Nanobody variants against a Bacillaceae sporulation protein

The site on this Bacillaceae sporulation protein posed a problem of mixed chemistry. Its largely helical surface set alanine, leucine and methionine side chains among acidic and basic ones, so a binder had to cover nonpolar patches while leaving nearby charges paired or solvated. All structures and binding outcomes described here came from computational prediction, not from measurement.

Target sequence, possibly one domain of the protein: MNQTLAYLREALANYADRHHAVAIHLYKKLRSKPYKNEEQFVRDLSQKEAAFLDRMLRQEMKYAKEEQDDVRIHHLNEIYEQLI

Starting nanobody: EVQLVESGGGLVQPGRSLTLSCAASGFTVSSYLSGWYRQAPGKQRELVAAISRFFIDYADSVKGRFTISRDNAKNSIYLQMNSLRPEDTALYYCAAYDNRLVDIYWGQGTQVTVSS

In silico complex, binder last:
């Protein structure tokens, strides 16, 4: 799993732990097969899944900016760029 | 310089329609998550509708009555508001999410007032 997808997996795990149904599904999907990169993963999303991921990534990048975690912003934004 | 300029607000009677427009400059609207928010007096600003390449999202309170659209040739976003209700009264803002800055660009807002 590439480093960008590893950051996504960790973010999804936090939301799955809080019982967000779409996050649980996305976390399982990300682990269900060996996605090569974020582009391949995003291409495998429904509109509902993409909408949730868009909202989650914006919130997580906001948190990362507040913590000045530029590496985390970079990786999450690599995924976000596939959604826009 | 990024600018978002709303227009089309006004005073209308319940049950009538309005179309809001948002002209964007300094960026290509189709490359960003874009949308409409509103804020009524004493309330928090809330999402009304958002549009991206992959999806359109609506607040539950406006589904079936409001429609967001984009015109890429005019670099503009629209909100068609049908069956307006007094509770839709608010200042309506156009917004675009700049993911590289992790920040939101806001327009100045256009007032929509729904009253008999």
């Amino acid at each position: 799993m590439n480093q960008t997808l590893a950051y996504l997996r960790e973010a999804l795990a936090n939301y799955a732990d809080r019982h967000h149904a779409v996050a649980i599904h996305l976390y399982k999907k990300l682990r269900s097969k060996p996605y090569k990169n974020e582009e391949q993963f995003v291409r495998d999303l429904s509109q509902k899944e993409a909408a949730f991921l868009d909202r989650m990534l914006r919130q997580e990048m906001k948190y990362a900016k507040e913590e000045q975690d530029d590496v985390r912003i970079h990786h999450l934004n690599e995924i976000y760029e596939q959604l826009i | 310089e990024v600018q978002l300029v709303e227009s089309g607000g006004g005073l209308v009677q319940p049950g009538r329609s309005l179309t809001l427009s948002c002209a964007a400059s300094g960026f290509t609207v189709s490359s960003y998550l874009s949308g409409w928010y509103r804020q009524a007096p004493g309330k928090q600003r809330e999402l009304v509708a958002a549009i991206s390449r992959f999806f359109i999202d609506y607040a539950d309170s406006v589904k079936g009555r409001f429609t967001i659209s984009r015109d890429n040739a005019k670099n503009s976003i629209y909100l068609q508001m049908n069956s307006l209700r007094p509770e839709d009264t608010a200042l309506y803002y156009c917004a675009a999410y700049d993911n590289r800055l992790v920040d939101i660009y806001w327009g100045q807002g256009t007032q929509v007032t729904v009253s008999s």

Residues were numbered sequentially along each chain, not by an antibody scheme. The starting nanobody contacted the target through Leu33 in CDR1, through Arg53, Phe54, Phe55 and Asp57 in CDR2, and through Tyr97 and Asn99 to Val102 in CDR3. It served as the baseline, and a mutant replaced the baseline only by outranking it.

In silico, F55Y/D57S lowered affinity for the target. Binder Phe55 had rested against target Ala51 and Asp54, while binder Asp57 formed a salt bridge with target Arg55. The mutant could not be placed reliably, so its contacts were unknown. Losing the charge pair was a plausible cost, though the added tyrosine hydroxyl may also have mattered.

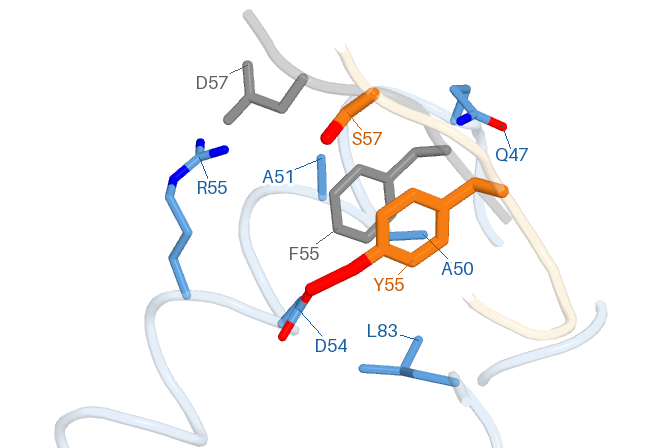
F55Y/D57S near target Ala51, Asp54 and Arg55, with old side chains gray, new ones orange and target residues blue. Only one of the repeated predictions is pictured each time, with dashes for its possible hydrogen bonds; the discussion ignores those that don't recur across predictions.

The predicted affinity of S52V/F55H was far below that of the baseline. Binder Ser52 had only grazed target Leu83, and no dependable binding mode emerged for the mutant. Valine might have crowded CDR2, or the more polar histidine might have suited target Ala51 poorly.

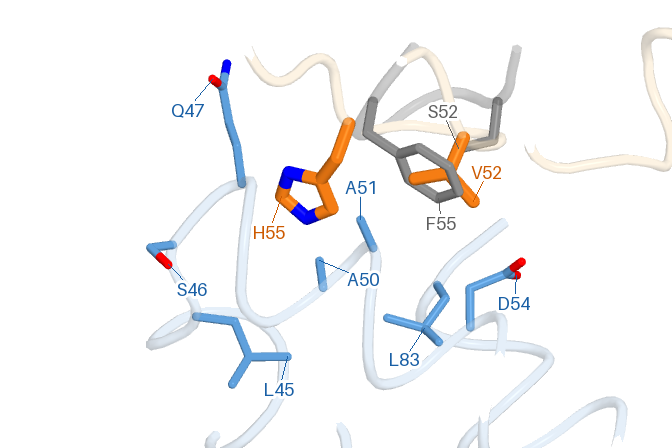
S52V/F55H near target Ala51, Asp54 and Leu83.

With N99T, the complex was expected to be much less stable. Binder Asn99 had hydrogen bonded to target Asn77 and Glu81 and lain against target Tyr80. The mutant's position was uncertain, but the shorter, branched threonine probably could not reproduce the bonds of the amide.

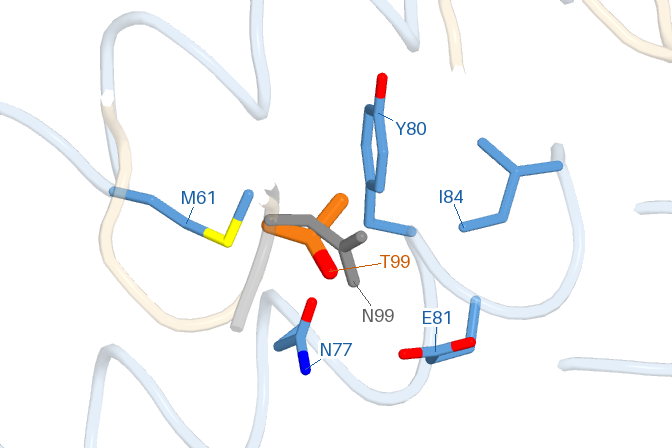
N99T overlaid on the baseline pose, near target Asn77, Tyr80 and Glu81.

Modelling indicated that R100N/V102Y should sharply lower affinity. Binder Arg100 had paired with target Glu81, and binder Val102 had sat against target Met61 and Lys65. With no trustworthy complex to inspect, the lost positive charge and the added aromatic bulk both remained possible causes.

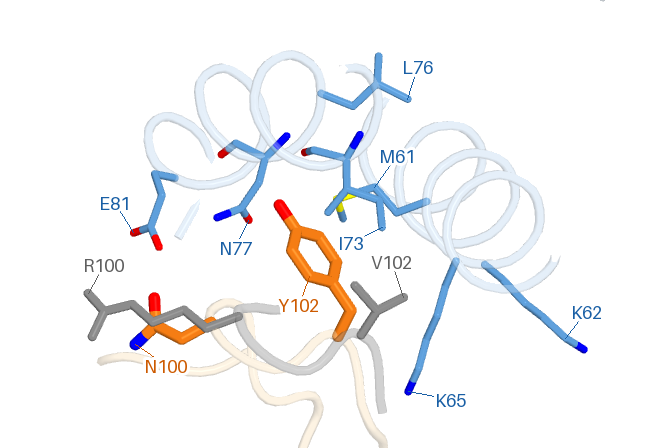
R100N/V102Y overlaid on the baseline pose, near target Met61, Lys65 and Glu81.

Compared with the baseline, N99R appeared in the calculations to bind far more weakly, and its orientation was unresolved. Arginine could in principle have paired with target Glu81, but it was presumably too long for the space that binder Asn99 occupied beside target Asn77 and Tyr80.

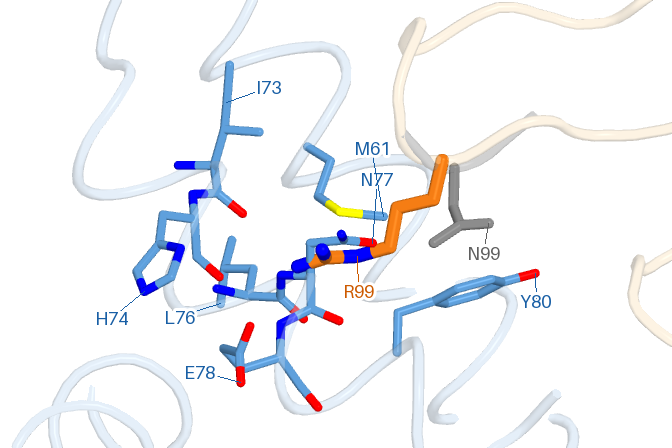
N99R overlaid on the baseline pose, near target Asn77 and Tyr80.

A binder carrying N99Q was predicted to form a much less stable complex, again without a reliable geometry. Glutamine retained the amide and added just one methylene. Together with the threonine and arginine results, this suggested that bonding to target Asn77 and Glu81 depended on the exact reach and shape of asparagine.

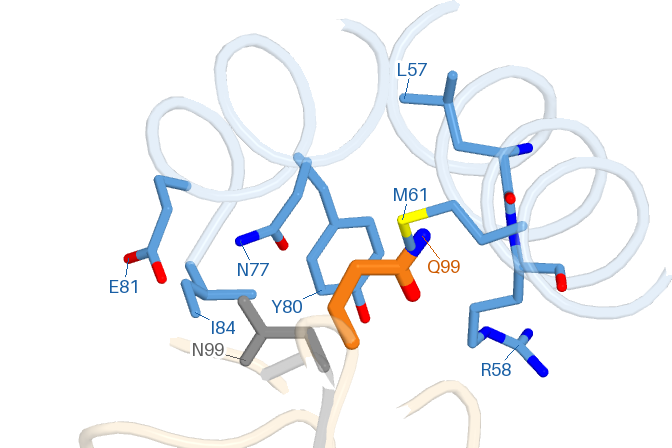
N99Q overlaid on the baseline pose, near target Asn77, Tyr80 and Glu81.

In silico, V102Q greatly reduced affinity, leaving the new contacts undetermined. Glutamine could in principle keep the backbone hydrogen bond from binder Val102 to target Lys65. The likelier loss was the fit of a compact nonpolar side chain against target Met61 and the hydrocarbon stem of Lys65.

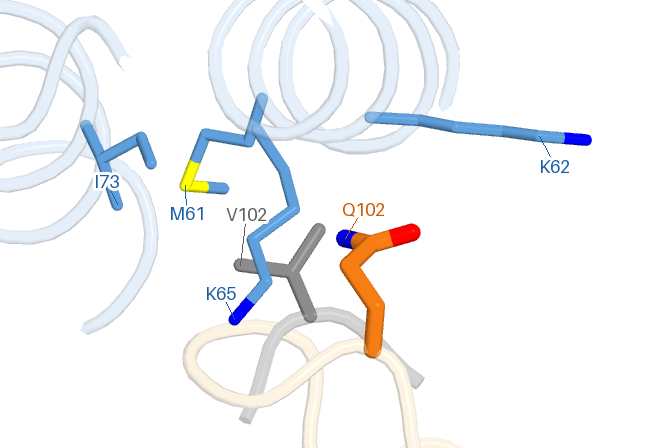
V102Q near target Met61 and Lys65.

The computed affinity of S31A/Y97N was much lower than the baseline's. Binder Ser31 in CDR1 had scarcely reached target Ile84, whereas binder Tyr97 had leaned on target Arg58, Met61 and Tyr80. Removing that broad ring seemed the likelier cause, although neither mutation was tested alone and the mutant had no clear placement.

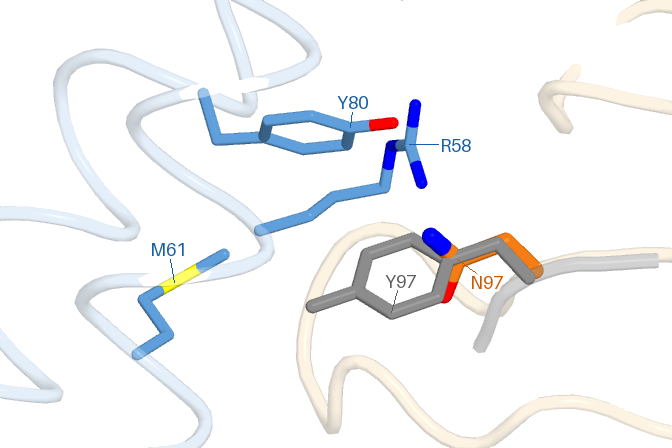
Y97N overlaid on the baseline pose, near target Arg58, Met61 and Tyr80.

Once the binder acquired S31Y/F55W, the modelled complex became far less stable and its arrangement uncertain. Both mutations added bulk, one near target Ile84 and the other against target Ala51 and Asp54. Crowding at either place could have been responsible.

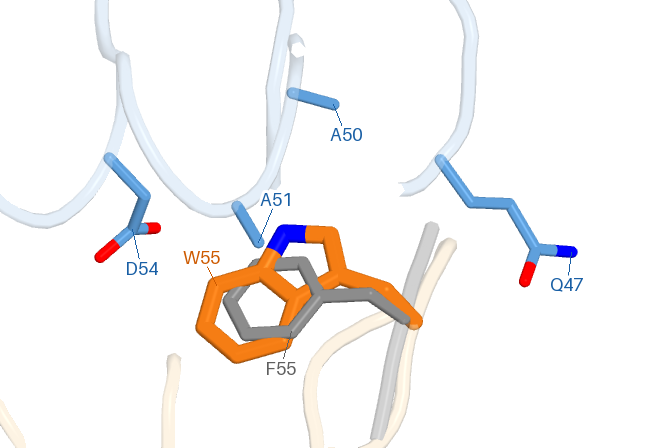
F55W overlaid on the baseline pose, near target Ala51 and Asp54.

The calculations indicated that S52F should lower affinity steeply. They gave no credible structure, but the slight contact of binder Ser52 with target Leu83 apparently did not mean there was room for a phenyl ring. The starting nanobody remained the baseline.

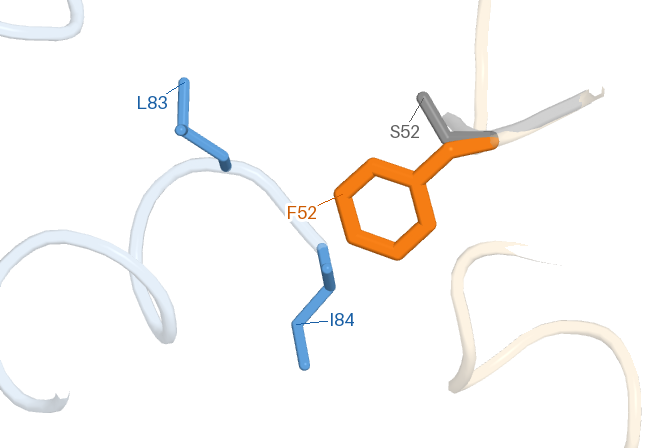
S52F overlaid on the baseline pose, near target Leu83 and Ile84.

The predicted affinity of F54L/F55I was far higher than the baseline's. Binder Phe54 had touched target Ala50 and Leu83, and Leu54 kept only the Leu83 contact. Binder Ile55 took up target Ala50 while preserving the contacts with Ala51 and Asp54. Trimming two adjacent rings may have let CDR2 settle better against the helices, though the contributions were not separated. Both mutations were carried forward.

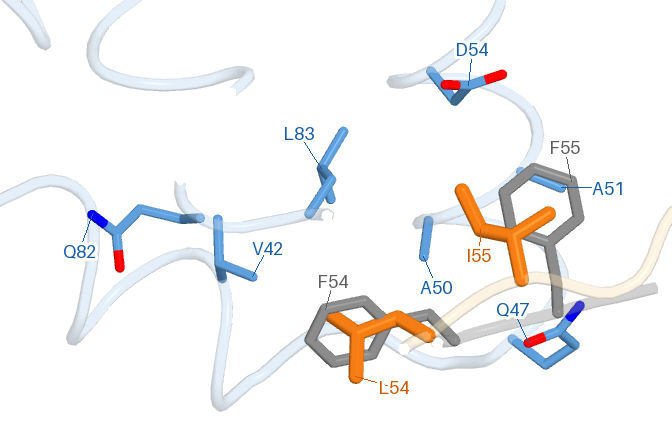
F54L/F55I near target Ala50, Ala51, Asp54 and Leu83.

With D57E added, the complex was expected to be more stable. Binder Glu57 kept the salt bridge to target Arg55 and newly touched target Ala51, probably because its extra methylene gave the same charge more reach. Elsewhere, binder Leu54 gained contact with target Ala50, and binder Asn99 lost its packing against target Asn77 but kept the hydrogen bond. This mutant became the baseline.

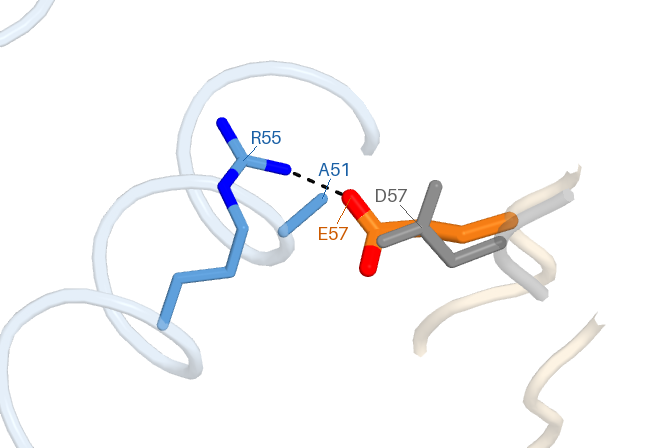
D57E near target Ala51 and Arg55.

In silico, L54F/N99R lowered affinity severely and yielded no reliable complex. It replaced both the leucine lying against target Ala50 and Leu83 and the asparagine bonded to target Asn77 and Glu81. Since N99R alone had been very damaging, the result said little about binder position 54.

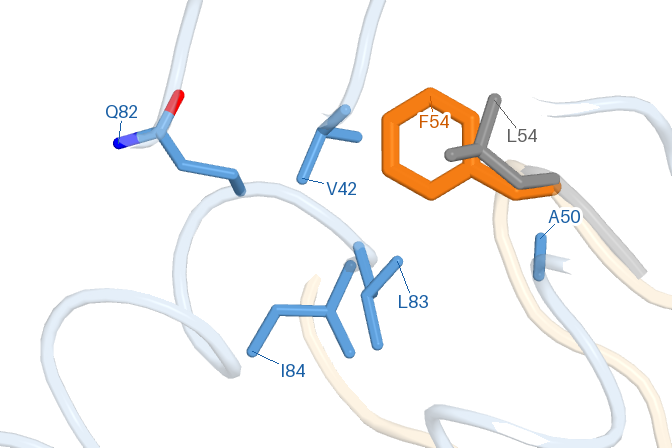
L54F overlaid on the baseline pose, near target Ala50 and Leu83.

The modelled affinity of I56T was about the same as the baseline's. Isoleucine and threonine at this CDR2 position both merely brushed target Gln47, which probably explained why the change in polarity mattered so little. The mutation was not retained.

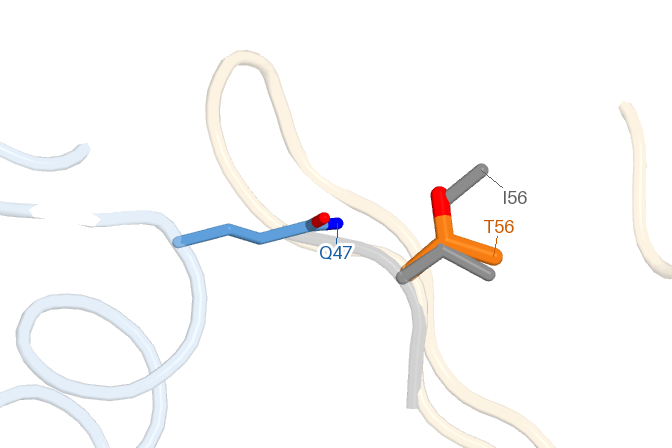
I56T near target Gln47.

A binder bearing R53K/Y97F was predicted to form a less stable complex. Binder Lys53 still lay against target Ile84 but lacked the hydrogen bonds that arginine had made to the backbone of target Gln82 and Ile84. Binder Phe97 kept the tyrosine's contacts with target Arg58, Met61 and Tyr80. In addition, binder Leu54 lost target Ala50, while binder Asn99 regained packing against target Asn77. The missing hydrogen bonds offered the simplest explanation, although a role for the tyrosine hydroxyl was not excluded. The baseline was unchanged.

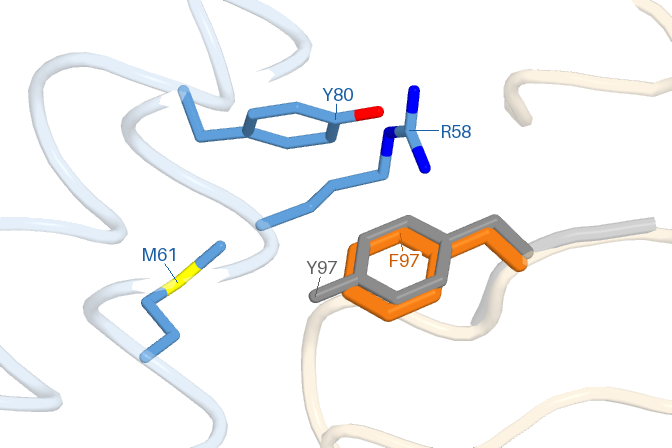
Y97F near target Arg58, Met61 and Tyr80.

Modelling indicated that S34M/I55F should raise affinity, and both mutations were kept. Neither serine nor methionine at binder position 34 in CDR1 touched the target consistently, and binder Phe55 met target Ala50, Ala51 and Asp54 just as isoleucine had. Binder Asn99 gained packing against target Asn77, while binder Glu57 lost target Ala51. These contacts did not explain the gain.

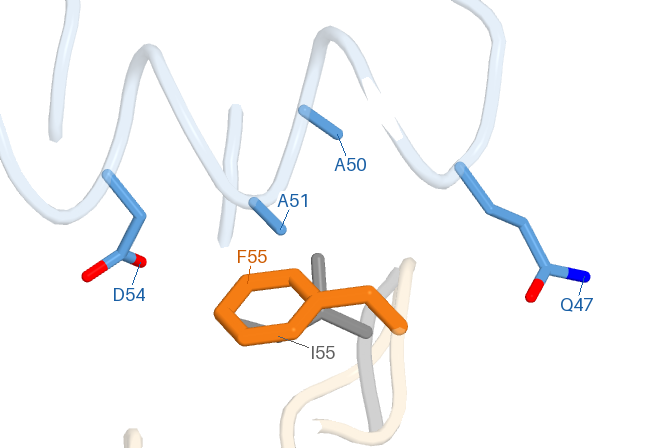
I55F near target Ala50, Ala51 and Asp54.

That mutant was the best overall. It differed from the start by S34M/F54L/D57E, ranked far above it and had a confidently predicted interface.

Final sequence: EVQLVESGGGLVQPGRSLTLSCAASGFTVSSYLMGWYRQAPGKQRELVAAISRLFIEYADSVKGRFTISRDNAKNSIYLQMNSLRPEDTALYYCAAYDNRLVDIYWGQGTQVTVSS

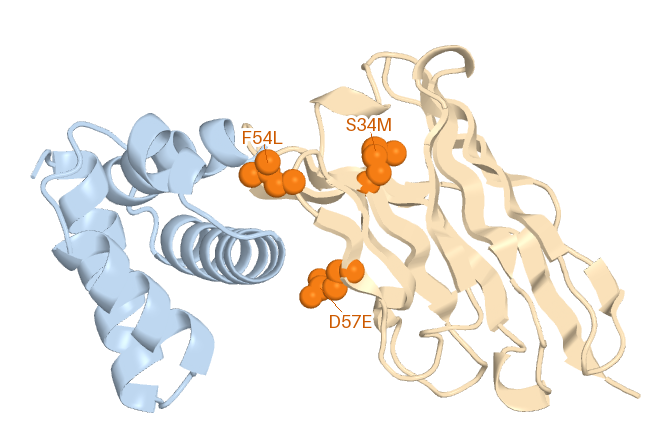
The whole final complex, with the target pale blue, the binder pale orange and side chains that differ from the start as orange spheres.

In CDR3, the predictions favored an aromatic ring at 97 against target Arg58, Met61 and Tyr80, asparagine at 99 for target Asn77 and Glu81, and compact, nonpolar valine at 102 against target Met61 and Lys65. The best design also retained the salt bridge from binder Arg100 to target Glu81, backbone hydrogen bonds from binder Leu101 and Val102 to target Lys65, and binder Leu33 against target Arg58.

In CDR2, they favored arginine at 53 for the target's terminal backbone, leucine at 54 against target Leu83, a hydrophobic residue at 55 over target Ala50 and Ala51, and glutamate at 57 opposite target Arg55. Phenylalanine at 55 ranked best when accompanied by binder Leu54 and Met34. The predictions argued most directly against replacing binder Asn99, placing a large ring at 52 or putting glutamine at 102. Paired mutations also cautioned against polar or larger rings at 55 and against removing either salt bridge.